The binder covers a patch of a probable bacterial inosine/xanthosine triphosphatase made up of one side of a helix, the loop and strand that follow it, and the nearby N terminus. All structures and binding effects described here are computed, and none has been measured.

Target sequence: MKRVVVASANPVKINTTEIGFAKMFPEVLFKVEGISAPSGVSDQPMSEEETMIGATNRANNVAKLVPNADYWVGIEGGLEERNGGMEGFAWIVVKSKNGKFGKGRTGAFFLPKKVVQLIKQGKELGEADDIVFGLKNSKQANGAVGILTGDVLTRTTFYEPAVILALIPFKNPRLYD

Starting sequence of the 70-residue minibinder: MSDRMDPADVAREVARELPVGESIEVHPPQLRRPIDGDDIAAFSELFGVRITRRPDGYTVERVSDAGRNR

A model of the two together, with the target as the first chain:
Amino acid sequence: MKRVVVASANPVKINTTEIGFAKMFPEVLFKVEGISAPSGVSDQPMSEEETMIGATNRANNVAKLVPNADYWVGIEGGLEERNGGMEGFAWIVVKSKNGKFGKGRTGAFFLPKKVVQLIKQGKELGEADDIVFGLKNSKQANGAVGILTGDVLTRTTFYEPAVILALIPFKNPRLYD
Amino acid sequence: MSDRMDPADVAREVARELPVGESIEVHPPQLRRPIDGDDIAAFSELFGVRITRRPDGYTVERVSDAGRNR
Repeated sequence: MKRVVVASANPVKINTTEIGFAKMFPEVLFKVEGISAPSGVSDQPMSEEETMIGATNRANNVAKLVPNADYWVGIEGGLEERNGGMEGFAWIVVKSKNGKFGKGRTGAFFLPKKVVQLIKQGKELGEADDIVFGLKNSKQANGAVGILTGDVLTRTTFYEPAVILALIPFKNPRLYD
Repeated sequence: MSDRMDPADVAREVARELPVGESIEVHPPQLRRPIDGDDIAAFSELFGVRITRRPDGYTVERVSDAGRNR
């Protein structure tokens, strides 16, 4: 049995990490736990680079808090302005006990213009979503991706491929040594 | 195929390695076959685990010290 620590107390992030690990390593049982750890970047990263740095910092910081584990996982959502639009995505960083890193990103989707306008005025994505969609706590459920797809994608199914992608180096250690 | 676990091996590993009162999640792709009601009853007695069905798999909880040396 191997231990995985996610740098978040969010049940969706913990469960998605567990599913991704189980799919990539079906012969291994995982104990997956979540403990909040800081990103060292803004609360809402506004570039892909800042988002990846935030995810990496969360993995490294949770490794300091819980050093007796096999893997540490940082998950960071972020935004990037592109051609007058704005894309939403998340980076996932997995650190192994050997100090090796794997990284994966979700797909990206463009936000509605009304949401982008509010973000440019200084609102966070969750607040902008609540205003435009007339919802409470949309940030904690399936978020914008769930609302905008009519739950065809959930936060779990949106993040899970990125967890799987972040695990590629650990499934192929000879190719990535 | 050869990557998948027998349900009894899962229950045995939980009984050996997980503290009492803790649980893990087990997903269908990890198993050579589904965990049925007879398995749940047998593994509770043999290994001291409680198995709960979920939409996406099973929660396996260690509830006693039974099976620690199995």

At the start, binder S23 and E25 make backbone hydrogen bonds to target K31 and E18, respectively, while binder M5, V10, E13 and I24 gather around target L29. Mutations always refer to the binder.

The first candidate is L18Q+I24Y. Binder L18 only grazes target M1 and K31, whereas I24, on the first strand, packs against target M1, L29 and K31. The pair is predicted to leave binding about unchanged and is not kept. The binder adopts a different pose, however, with Q18 making no lasting contact and Y24 touching target P11 and hydrogen bonding to the backbone of target A9. This says little about whether tyrosine fits the original site.

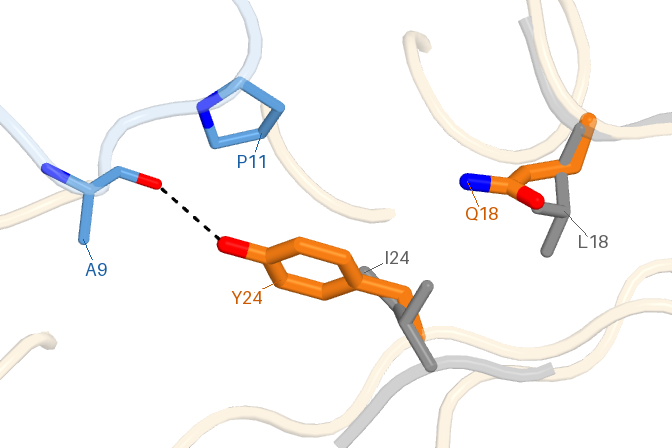
L18Q+I24Y near target A9 and P11, with the old binder laid onto the new pose, old side chains in gray, new ones in orange and target residues in blue. Dashes in these pictures mark polar contacts in a single prediction; the discussion ignores those that don't recur across predictions.

L18R+Q30N changes the same leucine along with loop residue Q30, which rests on target A22 and P26 and hydrogen bonds to the backbone of target V28. With both in place, the binder is expected to bind worse, and they are dropped. No reliable pose emerges. Asparagine may be too short to reach the backbone, though arginine near target K31 could also contribute.

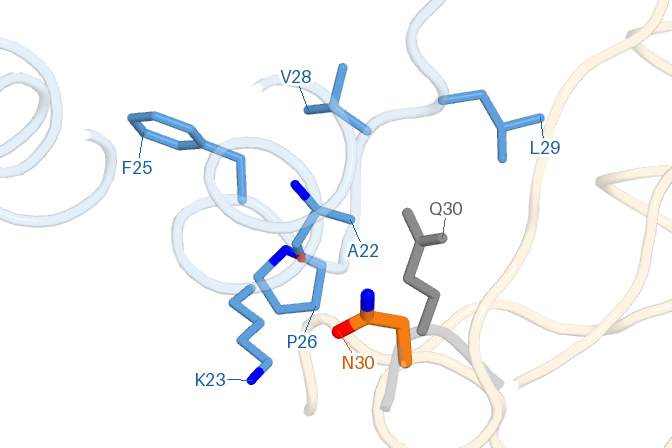
Q30N laid onto the earlier pose, beside target A22, P26 and V28.

E13Q+E22Q removes two negative charges. Binder E13, on the first helix, touches target M1 and L29 and hydrogen bonds to the M1 backbone, while binder E22 forms a salt bridge with target K31. Against the best design so far, predicted binding is weaker, and the candidate is rejected. It cannot be placed with confidence. Lost electrostatic attraction is a possible cause, but the two effects are not separated.

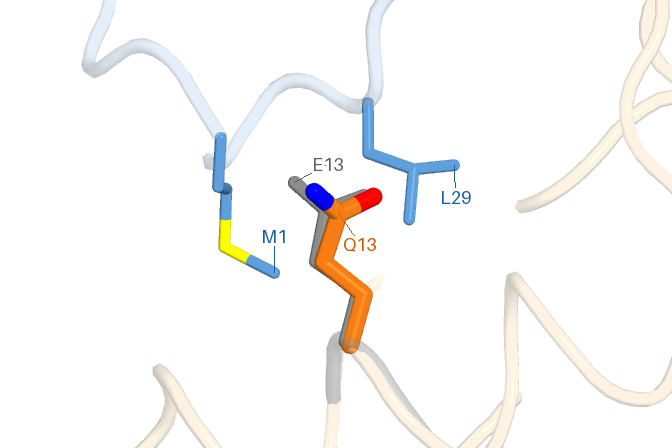
E13Q laid onto the earlier pose, with target M1 and L29.

D3N+H27F alters two loops, where binder D3 brushes target P26 and E27 and binder H27 lies against target A22. The predicted change in binding is a large increase, and this becomes the best design so far. N3 remains peripheral, while F27 spreads over target E18, I19 and A22. A nonpolar ring probably suits this helix face, although removing a charge near target E27 may also help.

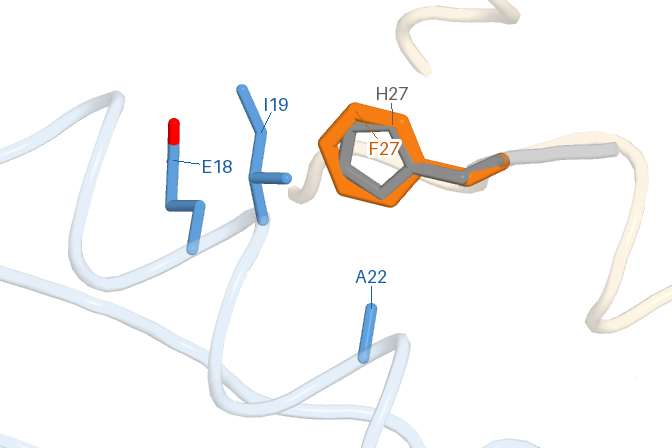
H27F with target E18, I19 and A22.

I24Q+F27L replaces the isoleucine lying on target M1, L29 and K31 and the phenylalanine covering the target helix. It is predicted to weaken binding greatly and is discarded. The model finds no dependable pose. Glutamine brings a polar group into a largely nonpolar contact and leucine offers less surface than the ring, so either could be responsible.

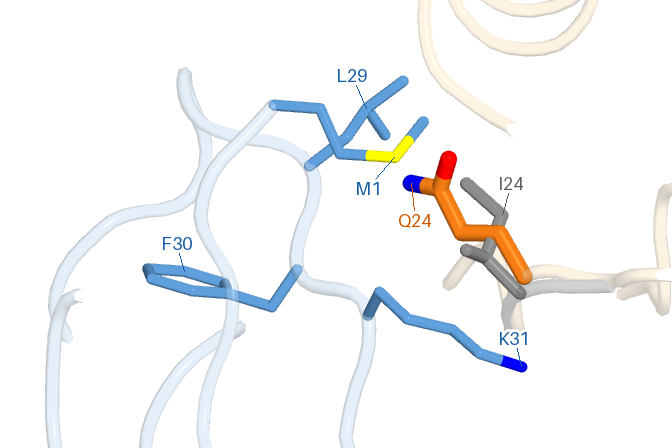
I24Q laid onto the earlier pose, among target M1, L29, F30 and K31.

E25S shortens a strand residue that packs against target E18. With serine in place, the binder is expected to bind far better, and the mutation is carried forward. S25 hydrogen bonds to target E18, and binder R54 gains a hydrogen bond to target N15. The likely benefit is that a small hydrogen bond donor replaces a carboxylate that faced another negative charge.

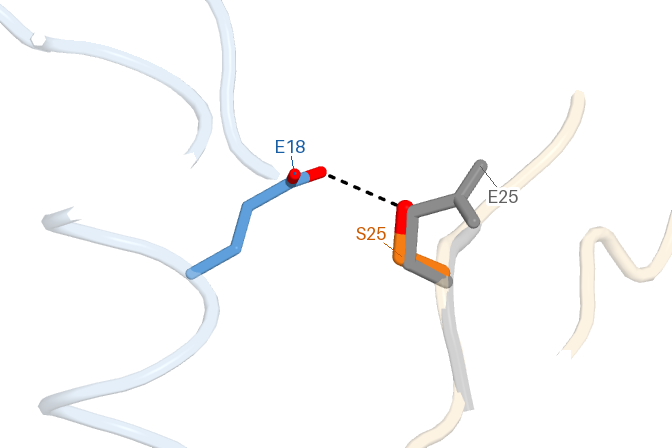
E25S beside target E18.

V10M+Q30Y enlarges binder V10, which touches target L29, and binder Q30, which contacts target A22, P26 and V28. Compared with the best design so far, computed binding is much weaker, so neither is retained. The pose becomes uncertain. Either larger side chain might crowd the interface, and tyrosine cannot reproduce the geometry of the glutamine amide.

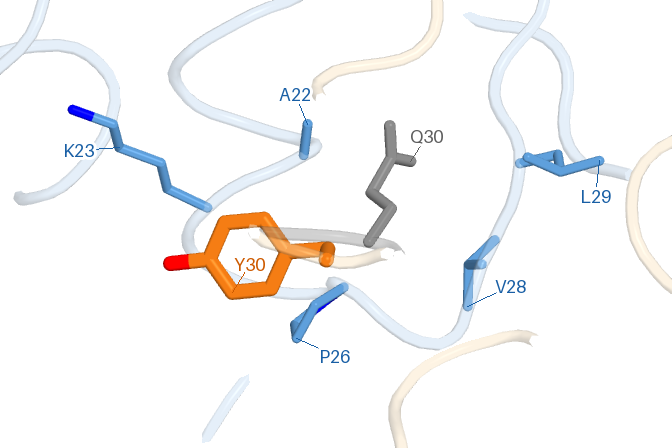
Q30Y laid onto the earlier pose, near target A22, P26 and V28.

P28L changes a loop proline that has no stable contact with the target. The predicted change in binding is negligible, and proline stays. Leucine makes no stable contact either. Elsewhere, binder Q30 gains a hydrogen bond to the backbone of target P26 and binder E22 approaches the like-charged target E33, with no evident net effect.

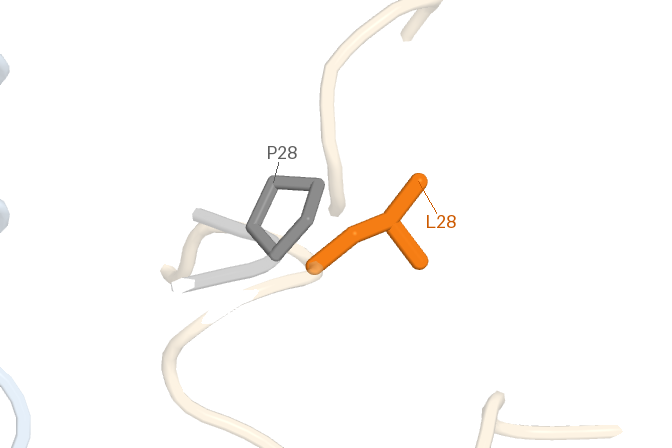
P28L, with no target residue close enough to be drawn.

S44L+L46E changes two residues of the binder's second helix, neither in steady contact with the target. The pair is predicted to leave binding essentially as it was and is not adopted. The new side chains also stay clear of the target, which probably explains the indifference.

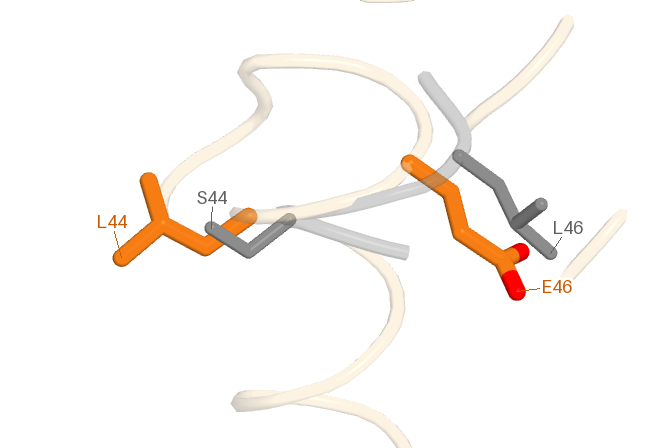
S44L+L46E, with no target residue within drawing range.

M5L+S44L combines that distant serine substitution with a change at binder M5, which lies on target E27 and L29. With these in place, the binder is expected to bind about equally well, and they are set aside. L5 keeps the same partners, L44 has none, and binder Q30 again hydrogen bonds to the backbone of target P26. Leucine appears to supply much the same nonpolar surface as methionine.

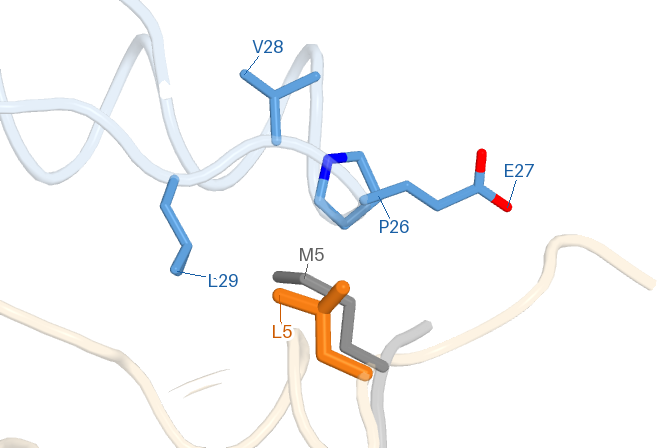
M5L beside target residues P26 to L29.

E13Q now appears alone, at the glutamate that contacts target M1 and L29. Against the best design so far, predicted binding is equivalent, and E13 remains. Q13 still touches target L29 but loses M1, including the hydrogen bond, so that bond seems dispensable here. This casts suspicion on E22Q in the earlier pair, although the background has since changed.

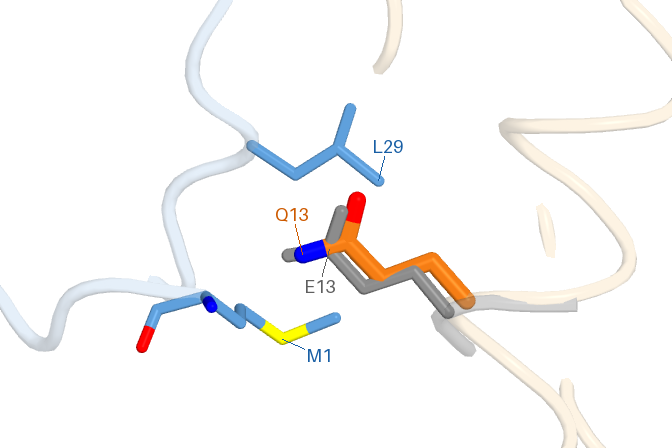
E13Q with target M1 and L29.

Q30I alters only the glutamine that sits on target A22 and P26 and hydrogen bonds to the V28 backbone. The computed change in binding is a large decrease, and the mutation is rejected. No convincing pose is obtained. Branched, nonpolar isoleucine cannot hydrogen bond through its side chain, which suggests that this site needs the reach and polar tip of glutamine.

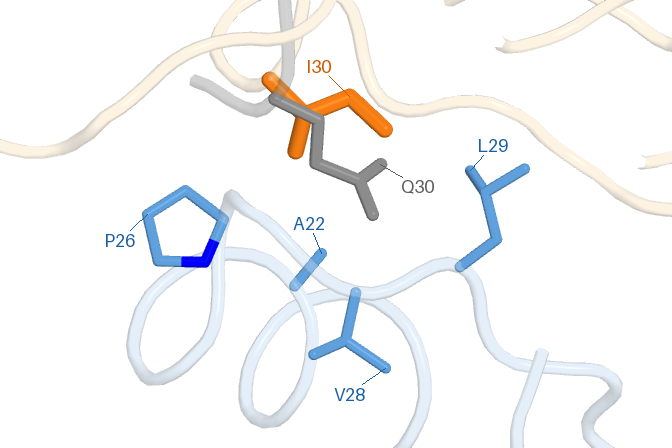
Q30I near target A22, P26, V28 and L29.

M5L+F27H changes the methionine on target E27 and L29 and the phenylalanine on target E18, I19 and A22. It is predicted to weaken binding and is not kept. L5 preserves its contacts, but H27 reaches only target A22. Since M5L appeared neutral earlier, the loss probably comes from histidine's poorer coverage of the helix.

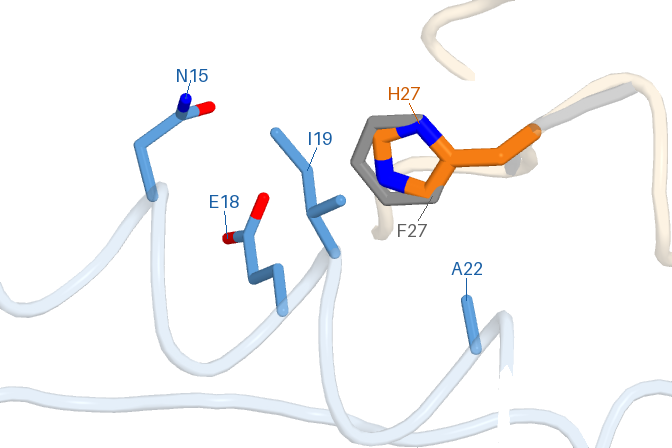
F27H with target N15, E18, I19 and A22.

I24T+S25N alters adjacent strand residues, I24 on target M1, L29 and K31, and S25 at target E18. With this pair, the binder is expected to bind far worse, and both are dropped. T24 retains target L29 and hydrogen bonds to the backbone of target F30, but loses M1 and K31. N25 still hydrogen bonds to target E18 and also packs against it. Binder V26 gains contact with target L29, while the salt bridge from binder E22 to target K31 disappears. Reduced nonpolar packing at position 24 is a plausible cause, though the bulkier asparagine may share the blame.

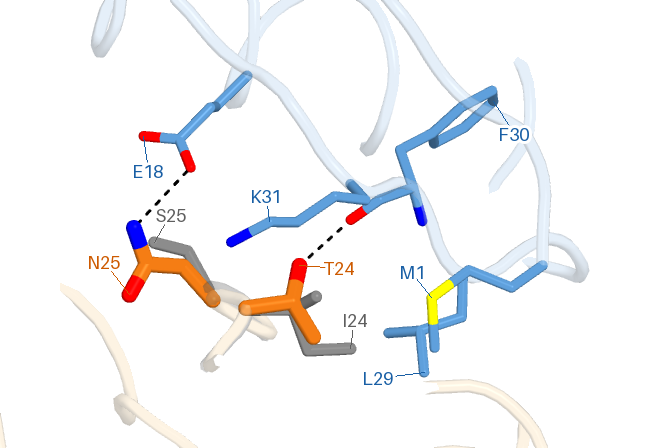
I24T+S25N with target M1, E18, L29, F30 and K31.

M5L+P29V changes the methionine on target E27 and L29 together with a loop proline that only skims target K23 and P26. Against the best design so far, predicted binding is stronger, and both mutations are carried forward. L5 keeps the same contacts, and V29 now packs against target K23, presumably along its aliphatic stem. Valine is the likelier contributor given the earlier M5L result, but it is never tested alone.

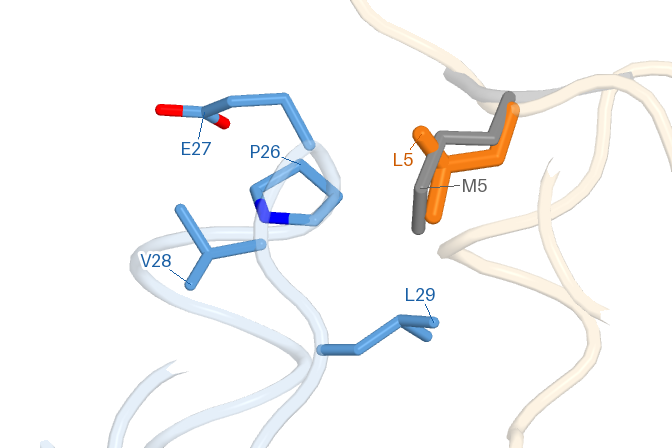
M5L with target P26, E27, V28 and L29.

L18A trims a loop leucine that by now packs against target M1 and K31. The predicted change in binding is minimal, and leucine is retained. A18 only brushes target M1, and binder E22 switches its salt bridge from target K31 to target R3. This edge of the interface seems able to rearrange at little cost.

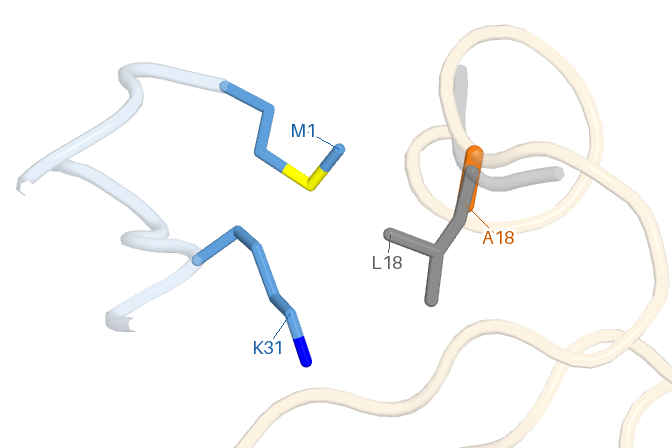
L18A with target M1 and K31.

I24W+Q30M replaces the isoleucine on target M1, L29 and K31 and the glutamine at target A22, P26 and V28. The pair is predicted to weaken binding sharply and is discarded. The binder has no well-defined pose. Tryptophan may be too large for its site, and methionine has the length of glutamine without its amide.

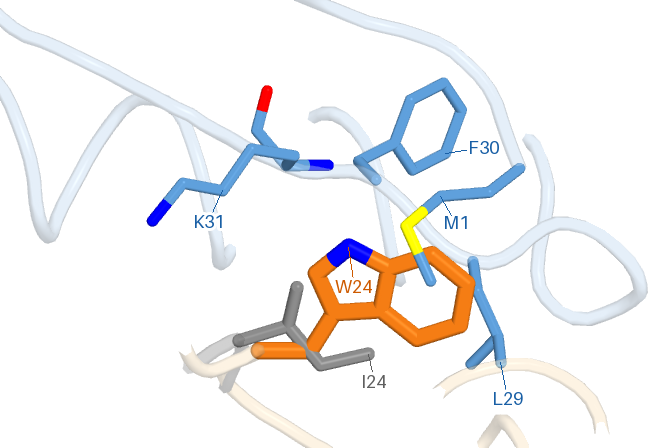
I24W laid onto the earlier pose, among target M1, L29, F30 and K31.

E13W+Q30Y puts aromatic rings in place of the glutamate on target M1 and L29 and the same loop glutamine. With both present, the binder is expected to bind far worse, and the candidate is rejected. Again no reliable pose is found. The result fits the other replacements of Q30, although an added penalty from tryptophan cannot be excluded.

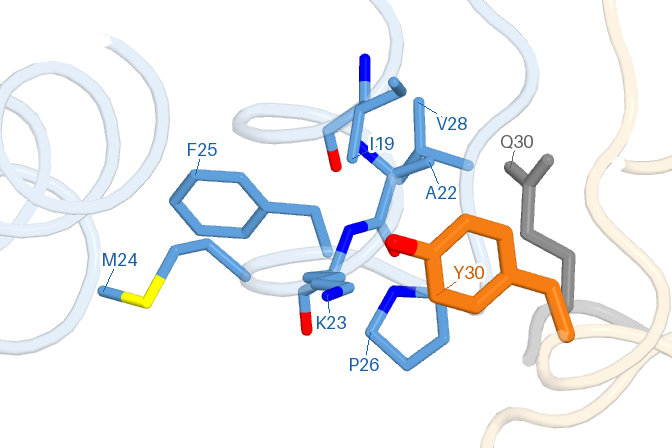
Q30Y laid onto the earlier pose, near target A22, P26 and V28.

The best design overall carries D3N+M5L+E25S+H27F+P29V. It has a confidently modelled interface and is predicted to bind far better than the starting design.

Final sequence: MSNRLDPADVAREVARELPVGESISVFPVQLRRPIDGDDIAAFSELFGVRITRRPDGYTVERVSDAGRNR

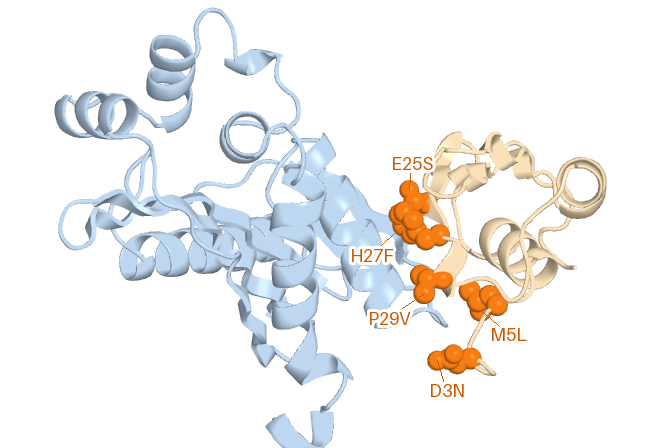
The final complex, with the target in pale blue, the binder in pale orange and side chains that differ from the start as orange spheres.

For this target, the predictions favor phenylalanine at binder position 27 to cover target E18, I19 and A22, a small hydrogen bond donor such as serine at 25 facing target E18, and glutamine at 30 to reach the backbone of the target loop. They also favor keeping I24 and the nonpolar residues at 5 and 10 around target L29, and probably valine at 29 against target K23. The backbone bond from binder S23 to target K31 is present in both the starting and final designs, and an acidic residue at binder 22 is worth keeping near target K31 or R3. Binder positions 13, 18, 28, 44 and 46 each tolerate some change without predicted gain.

The predictions argue against an acid facing target E18, a smaller or more polar residue at binder 27, and any of the tested replacements for Q30. Polar or bulky residues at binder 24 also look risky, since every candidate containing one either changes pose or is predicted to bind much more weakly, though each carries a second mutation.